The DUF493 domain-containing protein from Helicobacter presents a mixed chemical problem. Its site combines hydrophobic side chains, positively charged arginines and lysine, and strand backbone that can form hydrogen bonds. A binder has to cover the oily parts without leaving the polar groups beside them buried and unpartnered.

Target sequence: MHNDYPHTQLEINIKPQIDYPCTWGYRIIGFKKERILEAIESVFGGKAEISPTEHVSSHHKYVAINCSVQVQNDEERLQYFNGLVEQDGILMVL

Starting binder, a miniprotein of 66 residues: RLDLRAVLAVEVNGNVVPPDEFLSRLKKPGLSLRVVEDEALGPNRVRVEIVDDDDEVVEEVDVPVQ

The two are predicted to dock like this:
């Protein structure tokens, strides 16, 4: 009879998965606060919660605004992302 | 020198972003990546700066690596 040692150490390499529904955050970077706010309104139609704090780069060249919205699945999350990157005056979205 | 060979997870704005999506977001004309050594981050994280053609920092991201 072979007694296997009772200690079991599971090596779990868990890659992060997105559990829907969830609140998803976007960081929108551009040059002018007003343009970023217009982009958020255009894409989310008032559904997004906009952070009251804007971030300005060290030389005041870039402005970043965070917002968040409830998303139900990958398609909705990516549709919001793609909508933002297509807006005029947006440099990048994170 | 940037080495993102084993990016397992990237947290952006409190959300864990799939690595392939994150990496694709960084590829923009006129922007480049710069790895910044920061001993405070430890051996399994690097800071990546996104910089423009004038060498101004657009954004910074802390990236886990293996």
């Amino acid at each position: 009879m072979h007694n296997d040692y009772p200690h079991t150490q599971l090596e779990i390499n868990i890659k992060p998965q997105i559990d829907y529904p969830c609140t998803w955050g976007y960081r929108i970077i551009g040059f002018k606060k007003e343009r970023i706010l217009e982009a958020i309104e255009s894409v989310f139609g008032g559904k997004a919660e906009i952070s009251p704090t804007e971030h300005v780069s060290s030389h005041h060249k870039y402005v970043a605004i965070n917002c968040s919205v409830q998303v139900q699945n990958d398609e909705e999350r990516l549709q919001y992302f793609n909508g933002l990157v297509e807006q005029d005056g947006i440099l990048m979205v994170l | 020198r940037l080495d993102l060979r084993a990016v397992l997870a990237v947290e952006v704005n409190g959300n864990v972003v799939p690595p392939d999506e994150f990496l694709s977001r960084l590829k923009k004309p006129g922007l480049s990546l710069r790895v910044v050594e920061d001993e405070a981050l430890g051996p399994n994280r690097v800071r990546v700066e996104i910089v423009d053609d004038d060498d101004e920092v657009v954004e910074e991201v802390d990236v886990p690596v293996q």

All structures and outcomes here are computed, and experiments might tell a different story. Each variant changes the binder and is compared with the working design, the best one so far.

Do N15Q and R25Q leave the target bound more firmly than the starting design does?

Prediction: No, about as firmly in the model, so neither change is kept. On the binder's helix, R25 packs against target F81 but sits near the like charge of target R77. Q25 removes that pairing, keeps the packing, and adds contact with target M92 and a hydrogen bond to the target's V93 backbone. Binder Q15 loses a backbone bond to target T23, which may offset those gains.

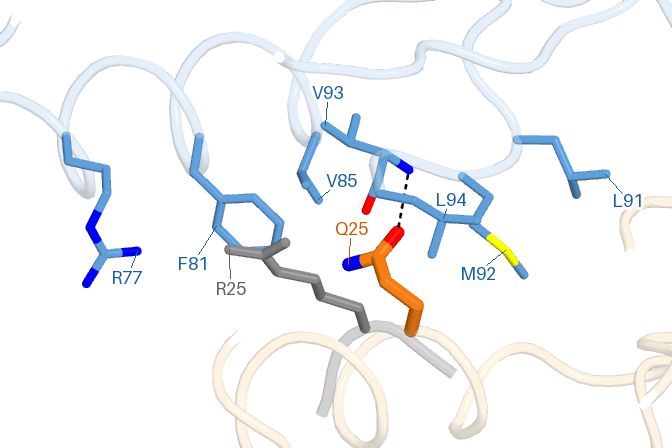
R25Q near target R77, F81 and V93, with the old side chain gray, the new one orange and target residues blue. These views use one predicted model apiece and draw its polar contacts as dashes; a bond that most other predictions lack is treated as absent in the text.

Do N15H, I50M and E56Y weaken the interaction?

Prediction: Yes, the computed interaction is far weaker, and the changes are dropped. In the working design, N15 bonds to the backbone of target T23 and G25, I50 rests on target M92, and E56 lies against target H59 and K61. The variant cannot be placed reliably, so the harmful change is unknown.

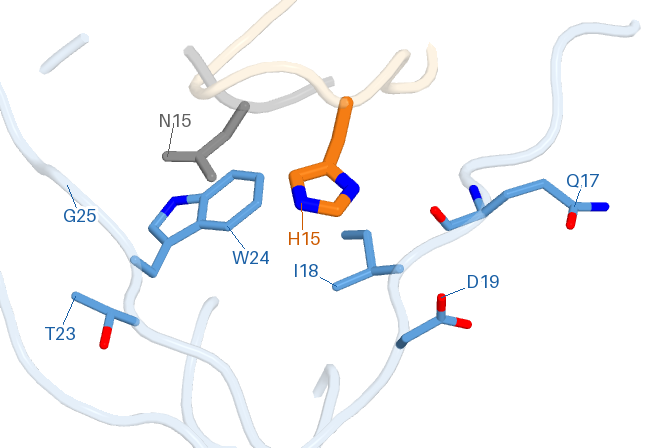
N15H beside target T23, W24 and G25.

Are N13D, V17I and R25Q bad news for binding?

Prediction: No, the predicted effect is neutral, and the starting design stays. Binder D13 forms a salt bridge with target R27, I17 reaches target L94, and Q25 again bonds to target V93. However, the binder shifts and its N15 loses its backbone bonds to the target, so gains and losses may cancel.

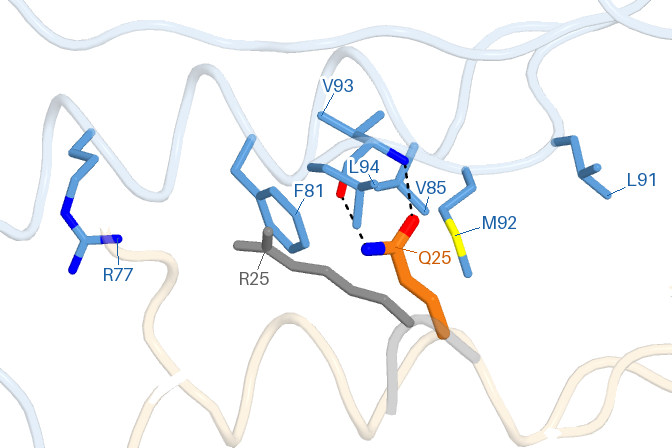
R25Q among target F81, M92 and V93.

If we make N15H, D54K and E56N, do we lose affinity?

Prediction: Yes, predicted affinity falls sharply, and nothing is retained. Binder loop residue D54 normally pairs with target K61, which a lysine would plausibly repel. N15H is also shared with an earlier large loss, but without a dependable structure neither explanation is established.

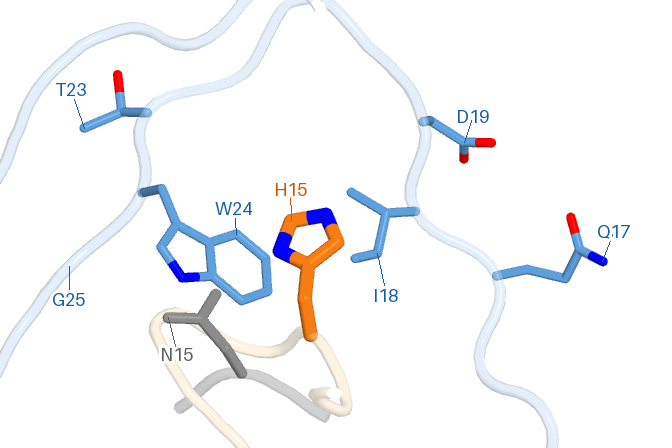
N15H near target I18, T23 and W24.

Would L8V, P19A and R25Q damage binding to the target?

Prediction: They wouldn't; modelled binding improves, and this becomes the working design. In a shifted pose, V8 on the binder's first strand meets target K15, where leucine had no lasting contact. Binder Q25 trades the charge conflict with target R77 for the bond to target V93, while helix position 19 has no steady partner before or after. Since R25Q also appears in neutral variants, the credit belongs to the combination.

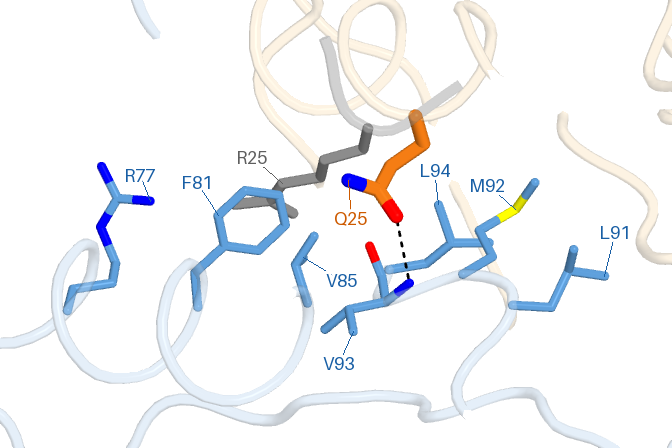
R25Q with target R77, F81, M92 and V93.

What would you expect Q25L and D52W to do to the strength of binding?

Prediction: They are expected to weaken it greatly, so both are discarded. Leucine cannot make binder Q25's side-chain bond to target V93, and tryptophan cannot replace the charge of binder D52, which pairs with target K61 and bonds to target Y62. These are inferred costs, since no trustworthy pose emerges.

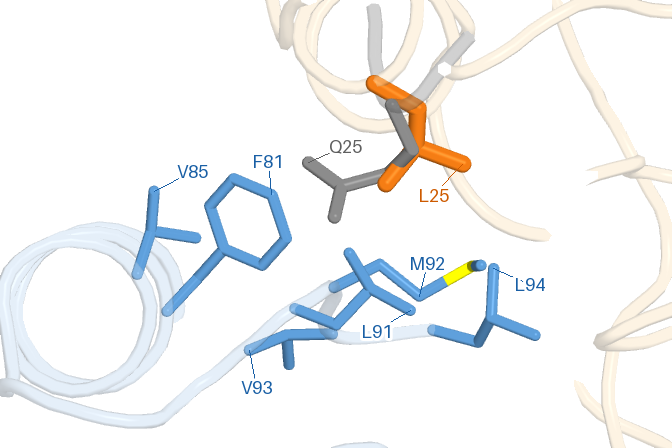
Q25L beside target F81, M92 and V93.

Is the target held more firmly with E21M, L26F and K28E?

Prediction: No, far less firmly in the model, and the working design stands. Its E21 forms a salt bridge with target R77, its L26 only grazes target M92, and its K28 bonds to the backbone of target L91. Removing those polar links while adding bulk may be responsible, though the variant's placement is uncertain.

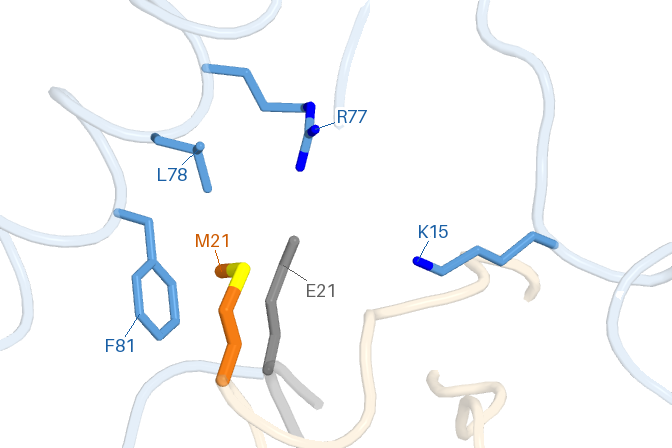
E21M near target R77, L78 and F81.

Do V17I, D20W and V58S weaken the interaction between binder and target?

Prediction: Yes, the predicted weakening is large, and all are rejected. Binder V58 ordinarily nestles among target I29, Y62 and L91, a hydrophobic patch that probably suits small, polar serine poorly. D20W also removes the charge that pairs with target K15, whereas V17I has appeared in a neutral variant. No reliable structure settles the cause.

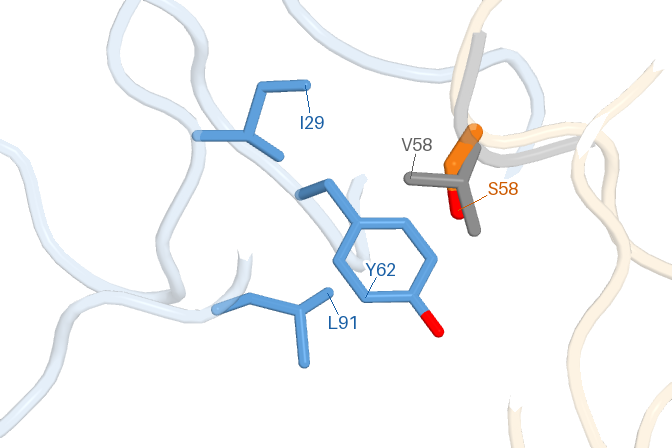
V58S against target I29, Y62 and L91.

Frankly, are N13D and E59D bad news for binding?

Prediction: No, good news: computed binding rises, and both join the working design. Binder loop residue N13 only brushes target R27 and N66, while D13 makes a salt bridge to the first and a hydrogen bond to the second. The shorter binder D59 keeps its own bridge to that arginine and still touches target I29 and L94. Flanking the arginine with acids plausibly helps, although neither change is tested alone.

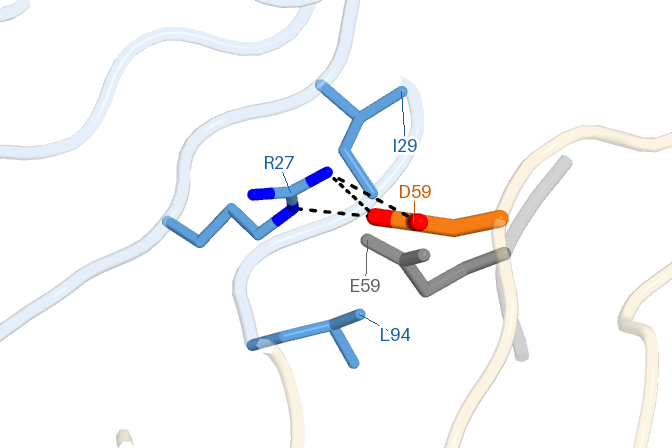
E59D beside target R27, I29 and L94.

If we make R5S, V12L and K28M, does affinity fall?

Prediction: Yes, modelled affinity falls steeply, so they are left behind. Binder M28 touches target L91 but lacks lysine's bond to its backbone. Binder L12 keeps valine's partners, target R27 and L94, and S5 gives up only a faint touch on target I12. These modest differences do not readily explain so large a loss.

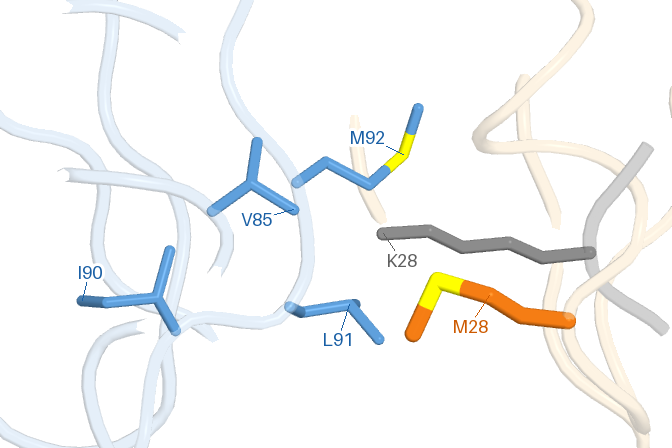
K28M near target I90, L91 and M92.

Do V8W, Q25W and I50F damage binding?

Prediction: They do; predicted binding suffers badly, and none is kept. In the working design, V8 lies along target I14, K15 and P16, while Q25 and I50 both meet target M92. Large aromatic rings may overcrowd these occupied spaces, but the model finds no convincing arrangement to check.

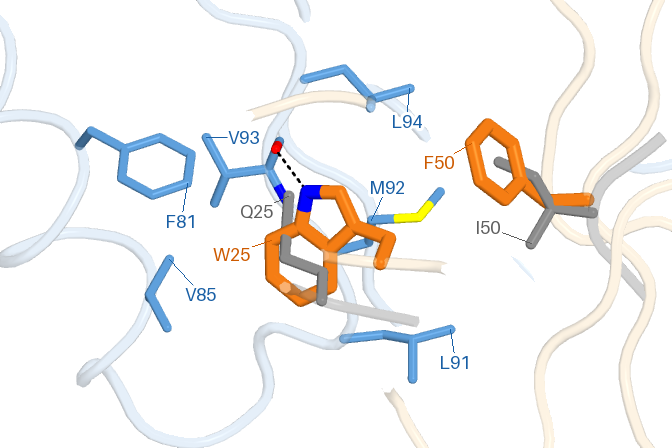
Q25W and I50F around target F81, M92 and V93.

What should L31F, V58R and D59K do to binding strength, if anything?

Prediction: A severe weakening is expected, and the working design is unchanged. Its L31 and V58 both touch target L91, and its D59 pairs with target R27. The variant has no settled pose, but it would presumably put one positive charge on a hydrophobic patch and another beside that arginine.

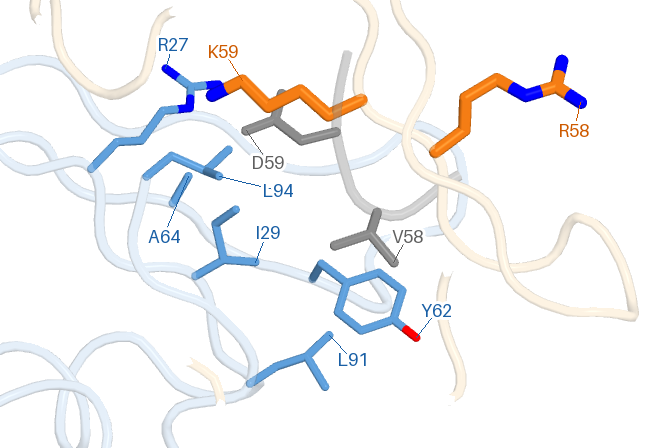
D59K and V58R, laid onto the earlier design's pose, near target R27, I29, Y62 and L91.

Do N15Q, E56L and P64I leave the target bound more firmly than the working design does?

Prediction: Yes, far more firmly in the model, and all are carried forward. Binder N15 by now only skims the target, whereas the longer Q15 packs against target W24 and bonds to the backbone of target G25. Its strand neighbours V16, V17 and P18 gain contacts with target P16, W24 and I18, respectively. Binder L56 keeps only its packing on target H59, and position 64 still makes no steady contact. A better seated second strand may explain the gain, though N15Q is not isolated and earlier featured in a neutral variant.

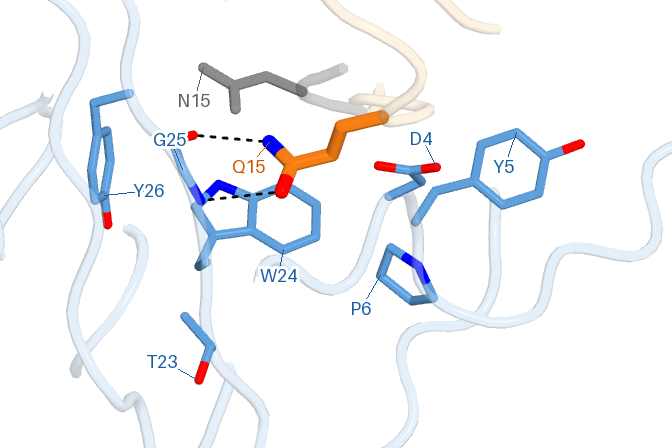
N15Q beside target T23, W24 and G25.

Do D13E, Q15R and E21R weaken the interaction?

Prediction: Yes, the computed interaction weakens, and they are set aside. Binder E13 preserves the salt bridge with target R27, but R15 loses the bond to target G25, and R21 loses the bridge to target R77. Those missing links, with reduced packing by binder V16 and P18, are the likely costs.

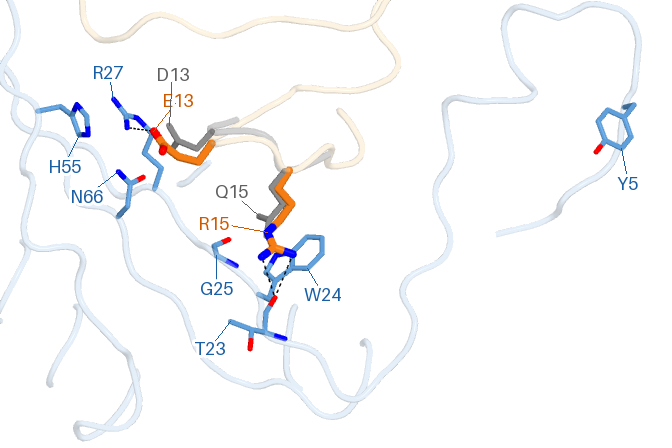
Q15R and D13E near target W24, G25, R27 and N66.

Are G14K, Q15N and E21M bad news for binding?

Prediction: Yes, predicted binding suffers, so the working design remains. Binder N15 touches target G25 without bonding to it, and the neighbouring strand contacts recede. Binder M21 still lies against target L78 and F81 but cannot pair with target R77, while position 14 has no steady contact either way. Packing alone seems a poor substitute for these polar links.

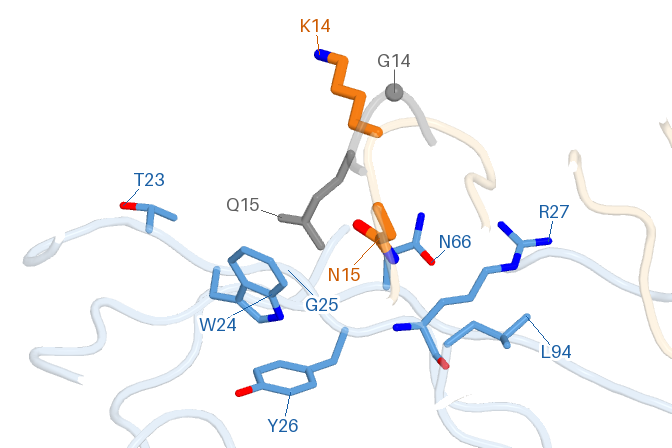
Q15N and G14K near target W24, G25 and R27.

If we make V17I and K27R, do we lose affinity?

Prediction: No, modelled affinity is about the same, and the changes are not adopted. Binder position 17 swaps target W24 for target L94, and nearby P18 loses some packing as other contacts form, apparently an even trade. Position 27 on the binder's helix has no lasting target contact with either side chain.

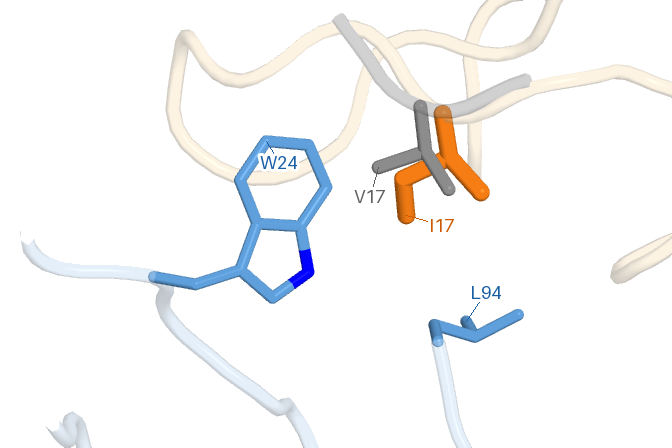
V17I with target W24 and L94.

Would L2I and L31W damage binding to the target?

Prediction: They would; computed binding suffers, and both are dropped. Binder W31 meets target M92 instead of target L91, while position 2 stays off the interface. Binder V8, V17 and P18 each lose a contact, suggesting that the bulky ring disturbs the fit farther away.

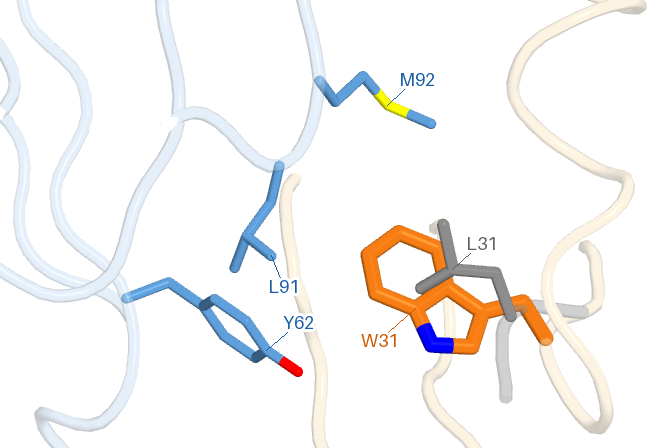
L31W near target Y62, L91 and M92.

The best design overall carries L8V, N13D, N15Q, P19A, R25Q, E56L, E59D and P64I. It is predicted to bind far better than the start, with a confidently modelled interface.

Final sequence: RLDLRAVVAVEVDGQVVPADEFLSQLKKPGLSLRVVEDEALGPNRVRVEIVDDDDLVVDEVDVIVQ

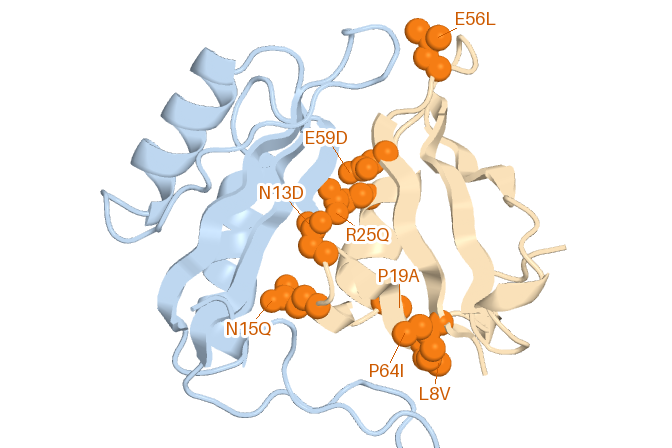
The whole final complex, with the target pale blue, the binder pale orange and side chains that differ from the start as orange spheres.

For this target, the predictions favor acidic binder residues facing its positive charges: D13 and D59 at target R27, E21 at target R77, and D52 and D54 at target K61. They also favor glutamine at binder positions 15 and 25, where a neutral amide reaches the backbone of target G25 or V93 while the side chain packs against target W24 or F81.

Around those polar links, they favor hydrophobic side chains that are mostly modest in size. Binder V58 covers target I29, Y62 and L91, binder L31 and I50 meet target L91 and M92, and binder V12 and F22 rest on target L94. Binder V8 and V16 through P18 cover target I14, P16, I18 and W24.

The predictions argue against reversing or removing the interface acids, making binder position 58 polar, putting histidine at 15, replacing K28, or introducing large rings at 8, 25, 31, 50 and 52. Each of these cautions is an inference from changes made in combination.